# Mutations in a minibinder for a putative bacterial metallo-hydrolase

The target was a putative metallo-hydrolase from bacteria.

Target sequence: MRILKDLYFYPWMSMQENNANTVFIDGPVPTLIDPGHSHLFNNVADGMLRDGIDPGRIKLVIFTHGHPDHVESTDRFDEKVLRAISKKEYLYLQEEGRELFVATGAQLPAKSFDLLLSEGSLTLGDKDLHVILTPGHSPGSICLYYPREKVLISGDTLFYLGVGRTDLPGGDLDQLGESIRRLSTLDIEYVIPGHGDLLKGRKAIEKNFQIILSEFFA

Starting minibinder sequence: GEIVDLTPLEDDENAKPKVEPLEPDDDDEDDPDAFIITNTYKVGGKTITKTYKFDKKGLRLIQKIVEN

Here is the predicted structure of the unmutated complex.
């Protein structure tokens, strides 16, 4: 579903399985964000086709963090697709994050990542994004901020009336609070979370931050 | 292919990582789906620009420039 020019949202709507919401940024570097589980990727592909977008045009996949339900689909894309994750999350997956895959029986991706991101600017063709390191749900979790359209792609850091869990390996509630406080200073008109409903409107988003900070981090 | 660390640079408003499609040039041997990744660093007062090509052969460094 198209949200803005070159910006598409493919929410996971089923209550039977947990899966990530997916964002697609069209342009000179067609980029998919958090494509979810490999066996559920047809939800995203079918949504793209309904919007007149060939999934074969995807050239870059960005993962907001490395939990199994976000990175499992890495092996779904062919070798011509770049794969990006934060440097801190990549290192986490080599050590503490590996424990989560072992404990759940999930398979680590066979293909490694191509690009290691750090906090700062990231230009994708004509799209100027900000990578924001937001530790708490995982040590190397990121948000992507698109300042031109005032869009925050929050991954599992921030939801509608909720936050990412911090009880898995590498989780840290205090870091999550600090991350969310930094995000609350941004000029935001859309929040696209990793799970749940999209938020639209500055006032609704400011209220969501206020409720979250008071309920989880007072 | 190698893993590319896109470390952000110190306060330099032109220093940011970029991913761009490779424009067709006068050489038809290039993969039409190829991309250029450019990243610029400051190290010890010098500016380092690394340029990578991504194509069917993978991701590889093709140029490194050092400027004072």
């Amino acid at each position: 579903m198209r949200i803005l020019k070159d910006l598409y949202f493919y929410p996971w709507m089923s209550m039977q399985e947990n899966n990530a919401n997916t964002v697609f940024i069209d342009g000179p570097v067609p980029t998919l964000i958090d494509p979810g589980h490999s066996h559920l990727f047809n939800n995203v592909a079918d949504g793209m086709l309904r919007d007149g977008i060939d999934p074969g045009r995807i050239k870059l996949v960005i993962f907001t963090h490395g939990h199994p339900d976000h990175v499992e689909s890495t092996d779904r894309f062919d070798e011509k697709v770049l794969r990006a994750i934060s440097k801190k999350e990549y290192l986490y997956l080599q050590e503490e994050g590996r424990e989560l895959f072992v404990a759940t029986g999930a398979q680590l991706p066979a293909k490694s990542f191509d690009l290691l991101l750090s906090e700062g600017s990231l230009t994708l063709g004509d799209k100027d994004l900000h990578v924001i390191l937001t530790p708490g749900h995982s040590p190397g979790s990121i948000c992507l901020y698109y300042p031109r359209e005032k869009v925050l792609i929050s991954g599992d850091t921030l939801f509608y009336l909720g936050v990412g869990r911090t009880d898995l390996p590498g989780g840290d509630l205090d870091q999550l609070g600090e991350s969310i406080r930094r995000l609350s200073t941004l000029d935001i008109e859309y929040v696209i979370p990793g799970h749940g409903d999209l938020l639209k409107g500055r006032k609704a988003i400011e209220k969501n931050f206020q409720i979250i900070l008071s309920e989880f981090f007072a | 292919g190698e893993i590319v660390d896109l470390t952000p640079l110190e306060d330099d408003e032109n220093a940011k990582p970029k991913v761009e499609p490779l424009e067709p040039d006068d050489d038809d041997e290039d993969d039409p789906d190829a991309f250029i990744i450019t990243n610029t660093y400051k190290v010890g007062g010098k500016t380092i620009t690394k340029t990578y090509k991504f194509d069917k052969k993978g991701l590889r460094l093709i140029q490194k420039i050092v400027e004072n």

Every structure here was modeled, and every verdict on binding is a prediction drawn from a modeled interface, not a measurement.

1. F54K was predicted to make binding stronger than in the starting design. On the binder's third strand, F54 had rested against target K80, V81 and L82. Lysine kept the contact with L82 and formed a hydrogen bond to the backbone of K80, probably helped by having both a hydrocarbon stem and a polar tip. The binder also shifted: its F35 reached target L82 and its I37 settled against L122 and L124, while its P17 and K18 lost contacts with L122 and T123. This mutant became the current lead.

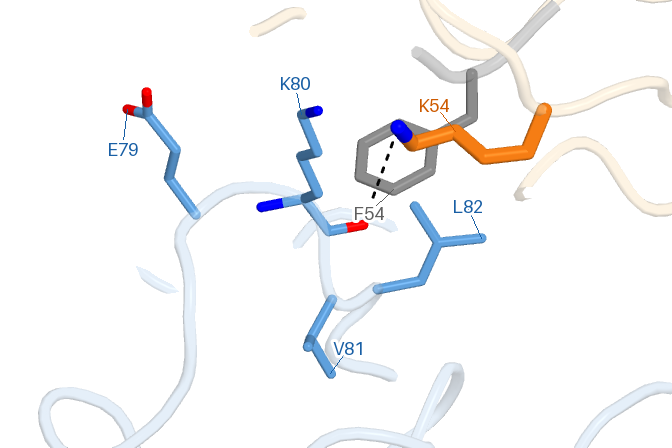
F54K is shown near target E79, K80, V81 and L82, with the old side chain gray, the new one orange and target residues blue. Here and below, any dashes link polar atoms that lie close in one sampled model; a bond that most other predictions lack is treated as absent in the text.

2. For the I37E mutant, predicted binding deteriorated sharply. I37, on the binder's second strand, had lain against target L122 and L124. With glutamate there, the complex could not be modeled reliably, so the new contacts were unknown. A carboxylate is costly to strip of water, and a pair of leucines would probably have offered nothing in return. I37 was retained.

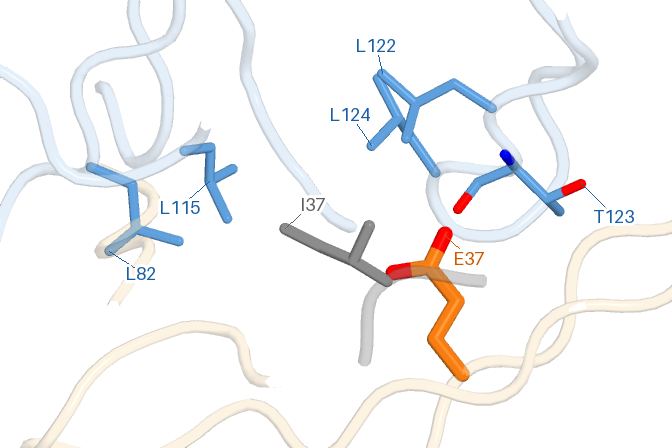
I37E is laid onto the earlier design's pose, beside target L82, L115, L122, T123 and L124.

3. Applied to the current lead, T7I strongly disfavored binding in the model. T7, in the binder's N-terminal loop, had touched target S118 and formed a hydrogen bond to it. Isoleucine is similarly branched but larger, and has no hydroxyl. It may have fitted poorly at this polar spot, although no dependable placement of the mutant emerged to test that idea. The mutation was dropped.

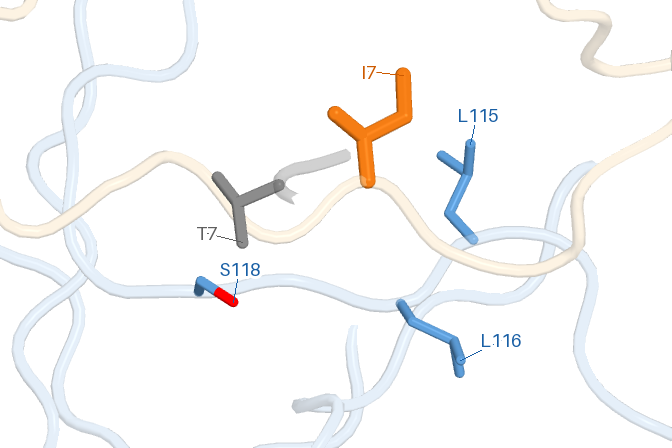
T7I is superimposed on the earlier design's pose, near target L115, L116 and S118.

4. L59Y made predicted binding weaker. Binder L59, on the fourth strand, had leaned on target L82. Tyrosine touched both L82 and D114, but the binder moved, and its V4 lost contact with target L115 along with its backbone hydrogen bonds to D114 and L116. New contacts elsewhere, including binder I37 with target L60, did not make up the difference. The ring may have been too bulky for the existing arrangement, and leucine stayed.

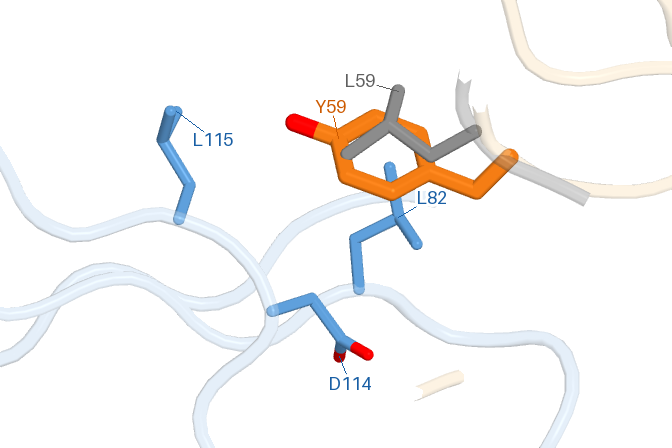
L59Y is shown with target L82, D114 and L115.

5. For the D5A mutant, binding was predicted to persist about unchanged. D5, in the N-terminal loop, had formed a salt bridge with K87 on a target helix, whereas alanine touched nearby Y90. As the binder shifted, its I3 and V4 gave up some contacts, while its N39 and Y41 engaged target S118 and its Y52 met L115. The salt bridge thus seemed dispensable, perhaps because these contacts compensated. The current lead kept D5.

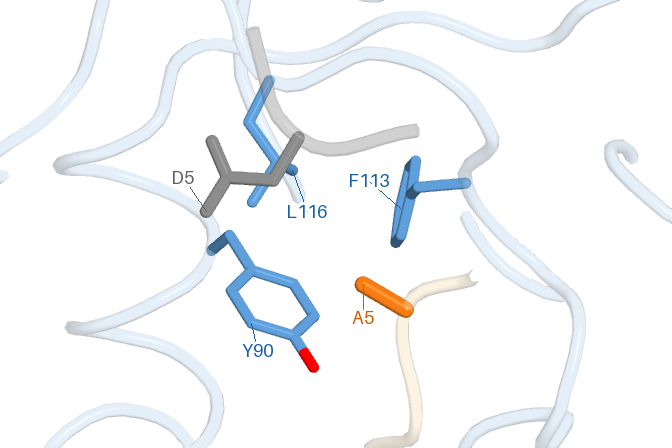
D5A is shown near target Y90, F113 and L116, with the old binder laid onto the new pose.

6. Introduced into the current lead, L6N was roughly neutral for predicted binding. L6, in the same loop, had nestled against target L115 and L117 and shared a backbone hydrogen bond with L116. Asparagine only grazed K87 and L116, and binder T7 lost its hydrogen bond to target S118. The contacts did not explain why these losses cost so little. The mutation was not adopted.

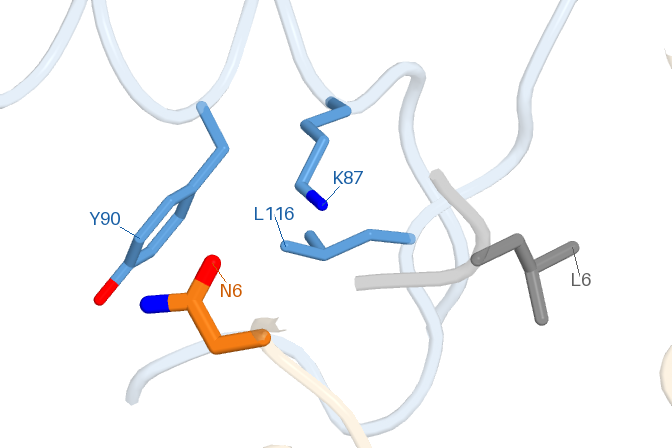
L6N appears beside target K87, Y90 and L116, with the old binder placed on the new pose.

7. L59K was predicted to make binding much weaker. Where the binder's leucine had met target L82, lysine found no lasting partner. The binder moved, its I37 exchanging target L122 for L115 and its K54 transferring a backbone-directed hydrogen bond from target K80 to E79. Together with L59Y, this suggested that the position suited a medium-sized aliphatic side chain better than a charge or a large ring. L59 remained.

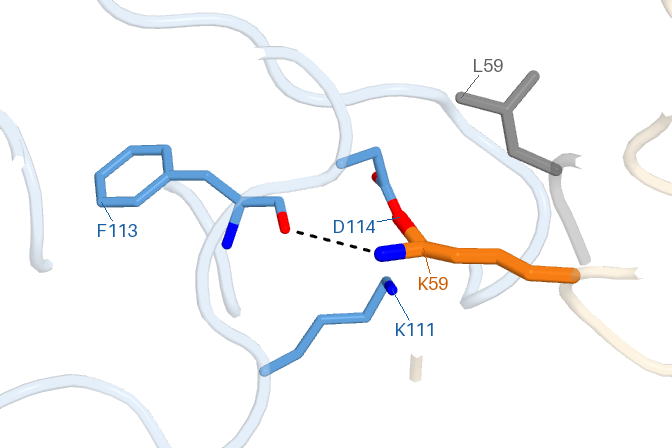
L59K is shown near target K111, F113 and D114, with the old binder overlaid on the new pose.

8. For the Y41F mutant, predicted binding improved. Both rings, on the binder's second strand, merely brushed target E119 and G120, so removing the hydroxyl changed little locally. Elsewhere, binder D5 and L6 gained contact with target L116, while binder T7 lost its hydrogen bond to S118 and binder N39 lost one to the backbone of S121. The benefit may have come indirectly, from better seating of the N-terminal loop. It also suggested that a missing hydrogen bond alone had not accounted for the T7I result. Y41F joined F54K in the current lead.

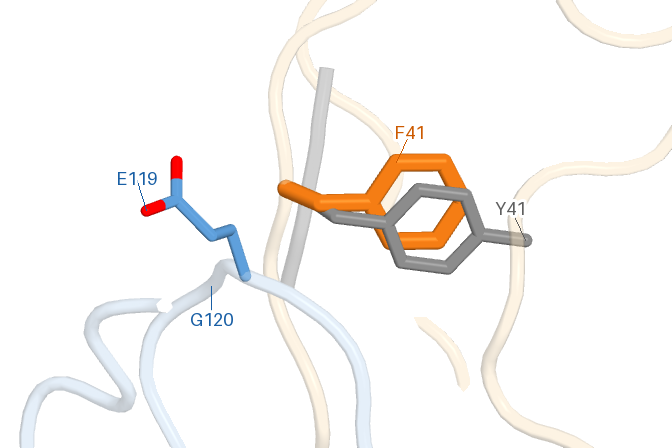
Y41F is shown beside target E119 and G120.

9. Applied to the current lead, I3F was predicted to disfavor binding heavily. I3, near the binder's N terminus, had sat against target Y90 and L116, but phenylalanine held no consistent contact. Its neighbors loosened too: binder V4 lost L115 and its backbone hydrogen bond to L116, and binder D5 no longer leaned on target K87. Gains by binder D33, I37 and N39 did not offset this. Hydrophobicity alone was apparently insufficient, and the rigid ring probably had the wrong size or shape. I3 was kept.

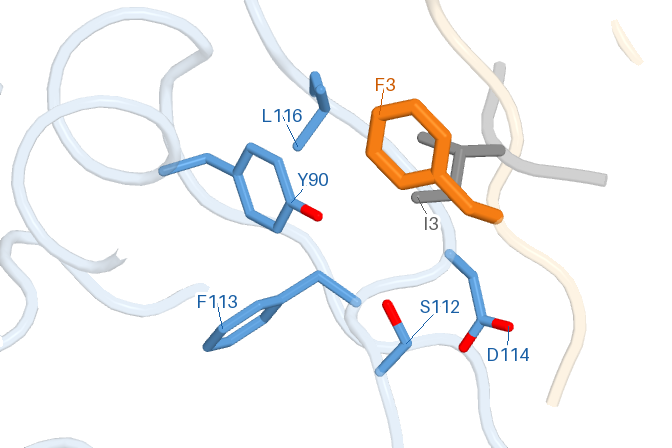
I3F is shown with target Y90, S112, F113, D114 and L116.

10. P21I made binding stronger in the prediction. The position lay on the binder's first strand. Proline had touched target P28 in the starting design, but had no persistent contact in the current lead, and neither did isoleucine. The contacts therefore offered no explanation. Isoleucine favors β-strands and restores the backbone NH that proline lacks, so it may have steadied the binder's own fold. The mutation was carried into the current lead.

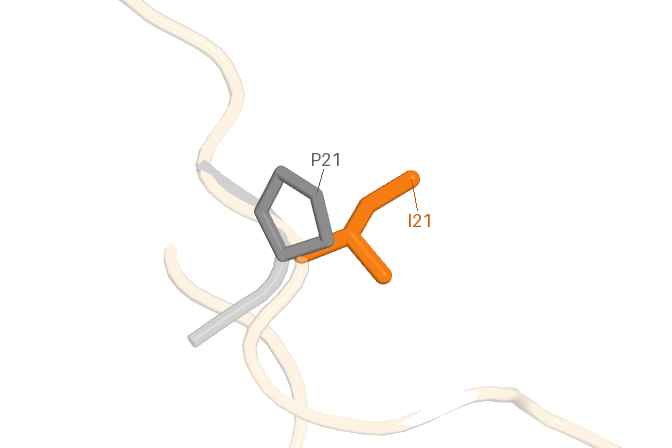
P21I is shown with no target residue close enough to be drawn.

11. For the K16E mutant, modeled binding stayed essentially the same. Neither lysine nor glutamate at this binder loop position kept in touch with the target, which probably explained why even a reversal of charge mattered so little. The current lead retained K16.

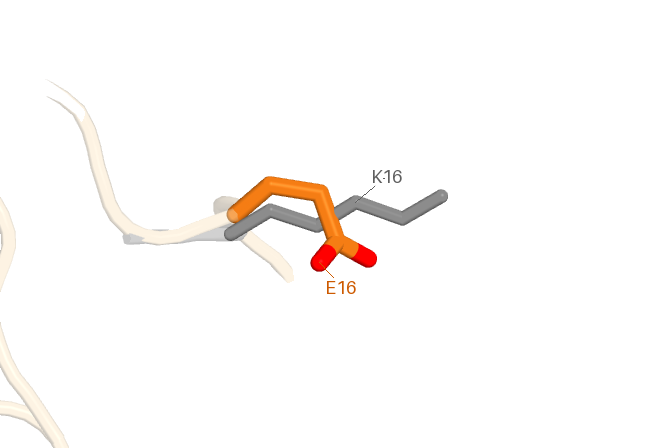
K16E is shown without target residues, as none lies near enough.

12. In the current lead, K54L disfavored predicted binding. Leucine preserved the contact with target L82 but could not replace the lysine's hydrogen bond to the backbone of target K80. The binder shifted, gaining a salt bridge from its K16 to target E119, while its D5 and L6 lost contact with L116 and its F35 left L82. Lysine had now outperformed both phenylalanine and leucine, supporting the inference that its polar tip helped position the binder. K54 was preserved.

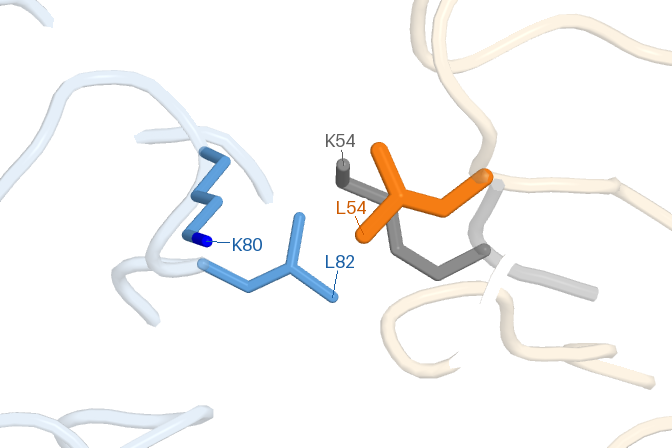
K54L is shown beside target K80 and L82.

13. E10D was predicted to make binding no different. E10 lay in the binder's first helix with no sustained target contact, and aspartate had none either. Keeping the charge while shortening an unengaged side chain plausibly left the interface undisturbed. The mutation was set aside.

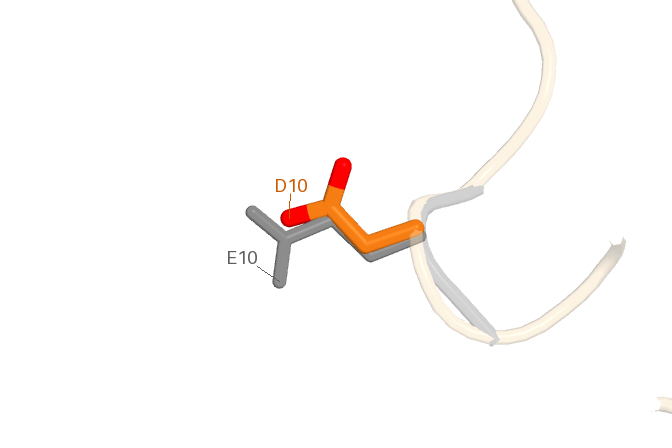
E10D is shown with no target residue in drawing range.

14. For the L6I mutant, predicted binding deteriorated. Binder L6 had by now been touching target L115, L116 and L117. Isoleucine kept L115, L117 and the backbone hydrogen bond to L116, but no longer nestled against L116 itself. Branching closer to the backbone may have spoiled that fit. Because asparagine had been tolerated in an earlier lead, before leucine gained this contact, the result did not establish a general need for leucine. L6 stayed.

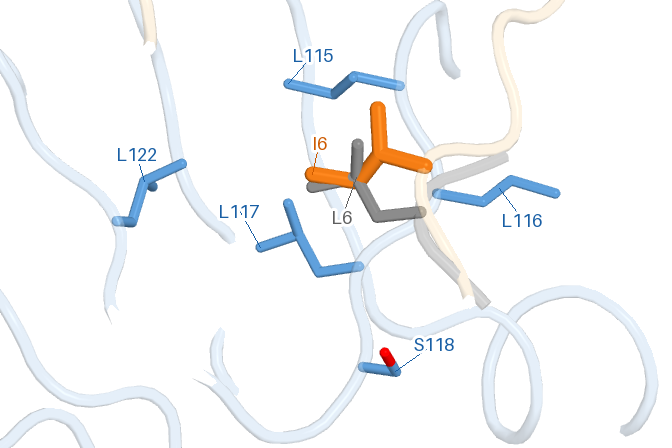
L6I is shown among target L115, L116, L117, S118 and L122.

15. Applied to the current lead, K18R was about neutral for computed binding. K18, on the binder's first strand, had lost its contact with target T123 when F54K was introduced. Arginine carried the same charge and likewise found no regular partner, so there was probably little to gain or lose. The current lead was unchanged.

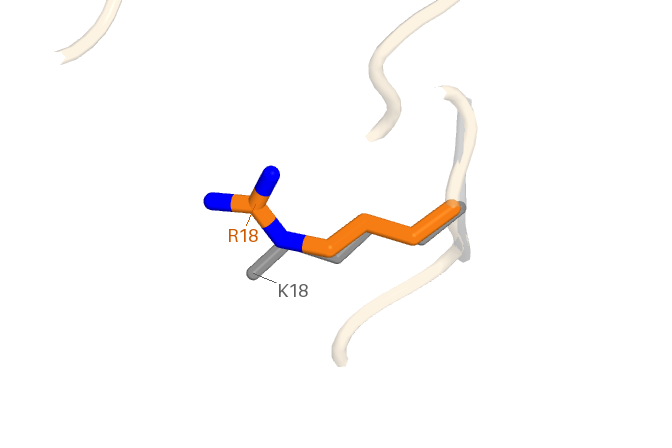
K18R is shown, with the target too distant for any residue to be drawn.

16. G1N left predicted binding much as it was. At the binder's N terminus, neither glycine nor asparagine engaged the target consistently. A small polar side chain at this end of the chain presumably remained in solvent. The mutation was not kept.

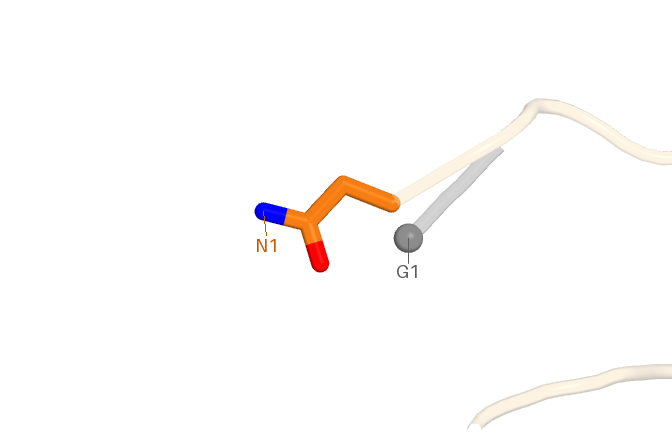
G1N is shown with no target residue nearby to draw.

17. For the V4I mutant, binding was predicted to remain about the same. V4, in the binder's N-terminal loop, had formed backbone hydrogen bonds with target D114 and L116 and rested against L115. Isoleucine reproduced all of these. Both residues branch at the β-carbon and suit an extended backbone, so the extra carbon apparently neither helped nor hindered. V4 was left in place.

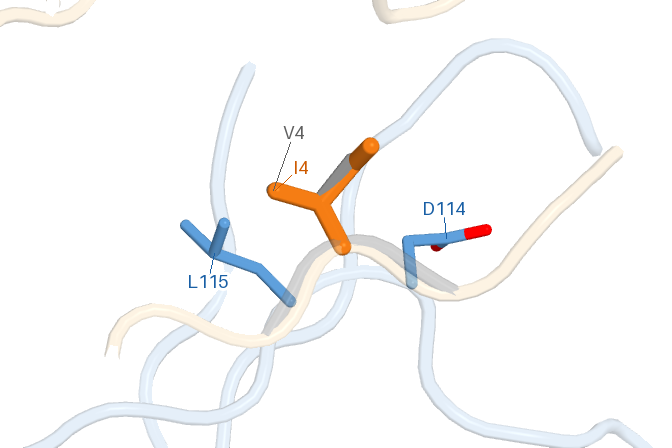
V4I is shown beside target D114 and L115.

The best design overall combined F54K, Y41F and P21I. It was predicted to bind far better than the starting design, and its interface was modeled with confidence.

Final minibinder sequence: GEIVDLTPLEDDENAKPKVEILEPDDDDEDDPDAFIITNTFKVGGKTITKTYKKDKKGLRLIQKIVEN

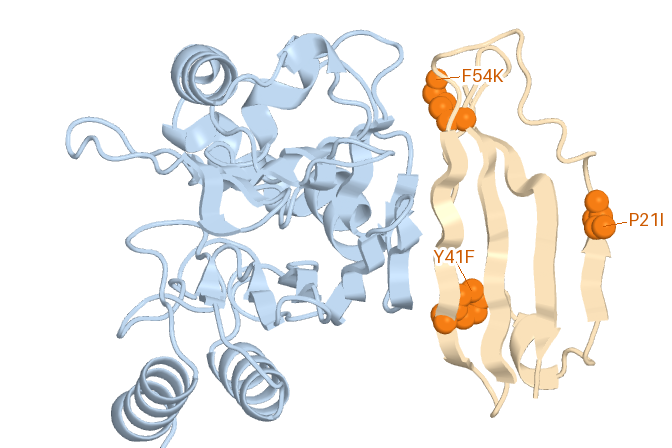
The whole final complex is shown with the target pale blue, the binder pale orange and the side chains that differ from the start as orange spheres.

For this target, the predictions favored backbone pairing along exposed strands, supported by well-fitted aliphatic side chains. Binder V4 and L6 paired with the target backbone at D114 and L116, while binder T38 and T40 paired with T123 and S121. In the N-terminal loop, the preferred residues were isoleucine at position 3 against target Y90 and L116, valine or isoleucine at 4, leucine over isoleucine at 6, and threonine over isoleucine at 7.

On the binder's strands, the models favored hydrophobic I37 against target L122 and L124, and medium-sized L59 against L82. Position 54 did best with lysine, which could touch L82 while donating a hydrogen bond to the K80 backbone. Binder F35 covered target V29, K59 and L82, and binder D33 formed a salt bridge with K80, but neither was mutated. Phenylalanine at 41 and isoleucine at 21 were also favored, probably for indirect reasons.

The predictions argued against the charges tried at the hydrophobic positions 37 and 59, aromatic rings at 3 and 59, and purely nonpolar side chains at 54. The salt bridge from binder D5 to target K87 appeared optional, and the mutations tried at binder positions 1, 10, 16 and 18, which lacked lasting target contacts, made little predicted difference.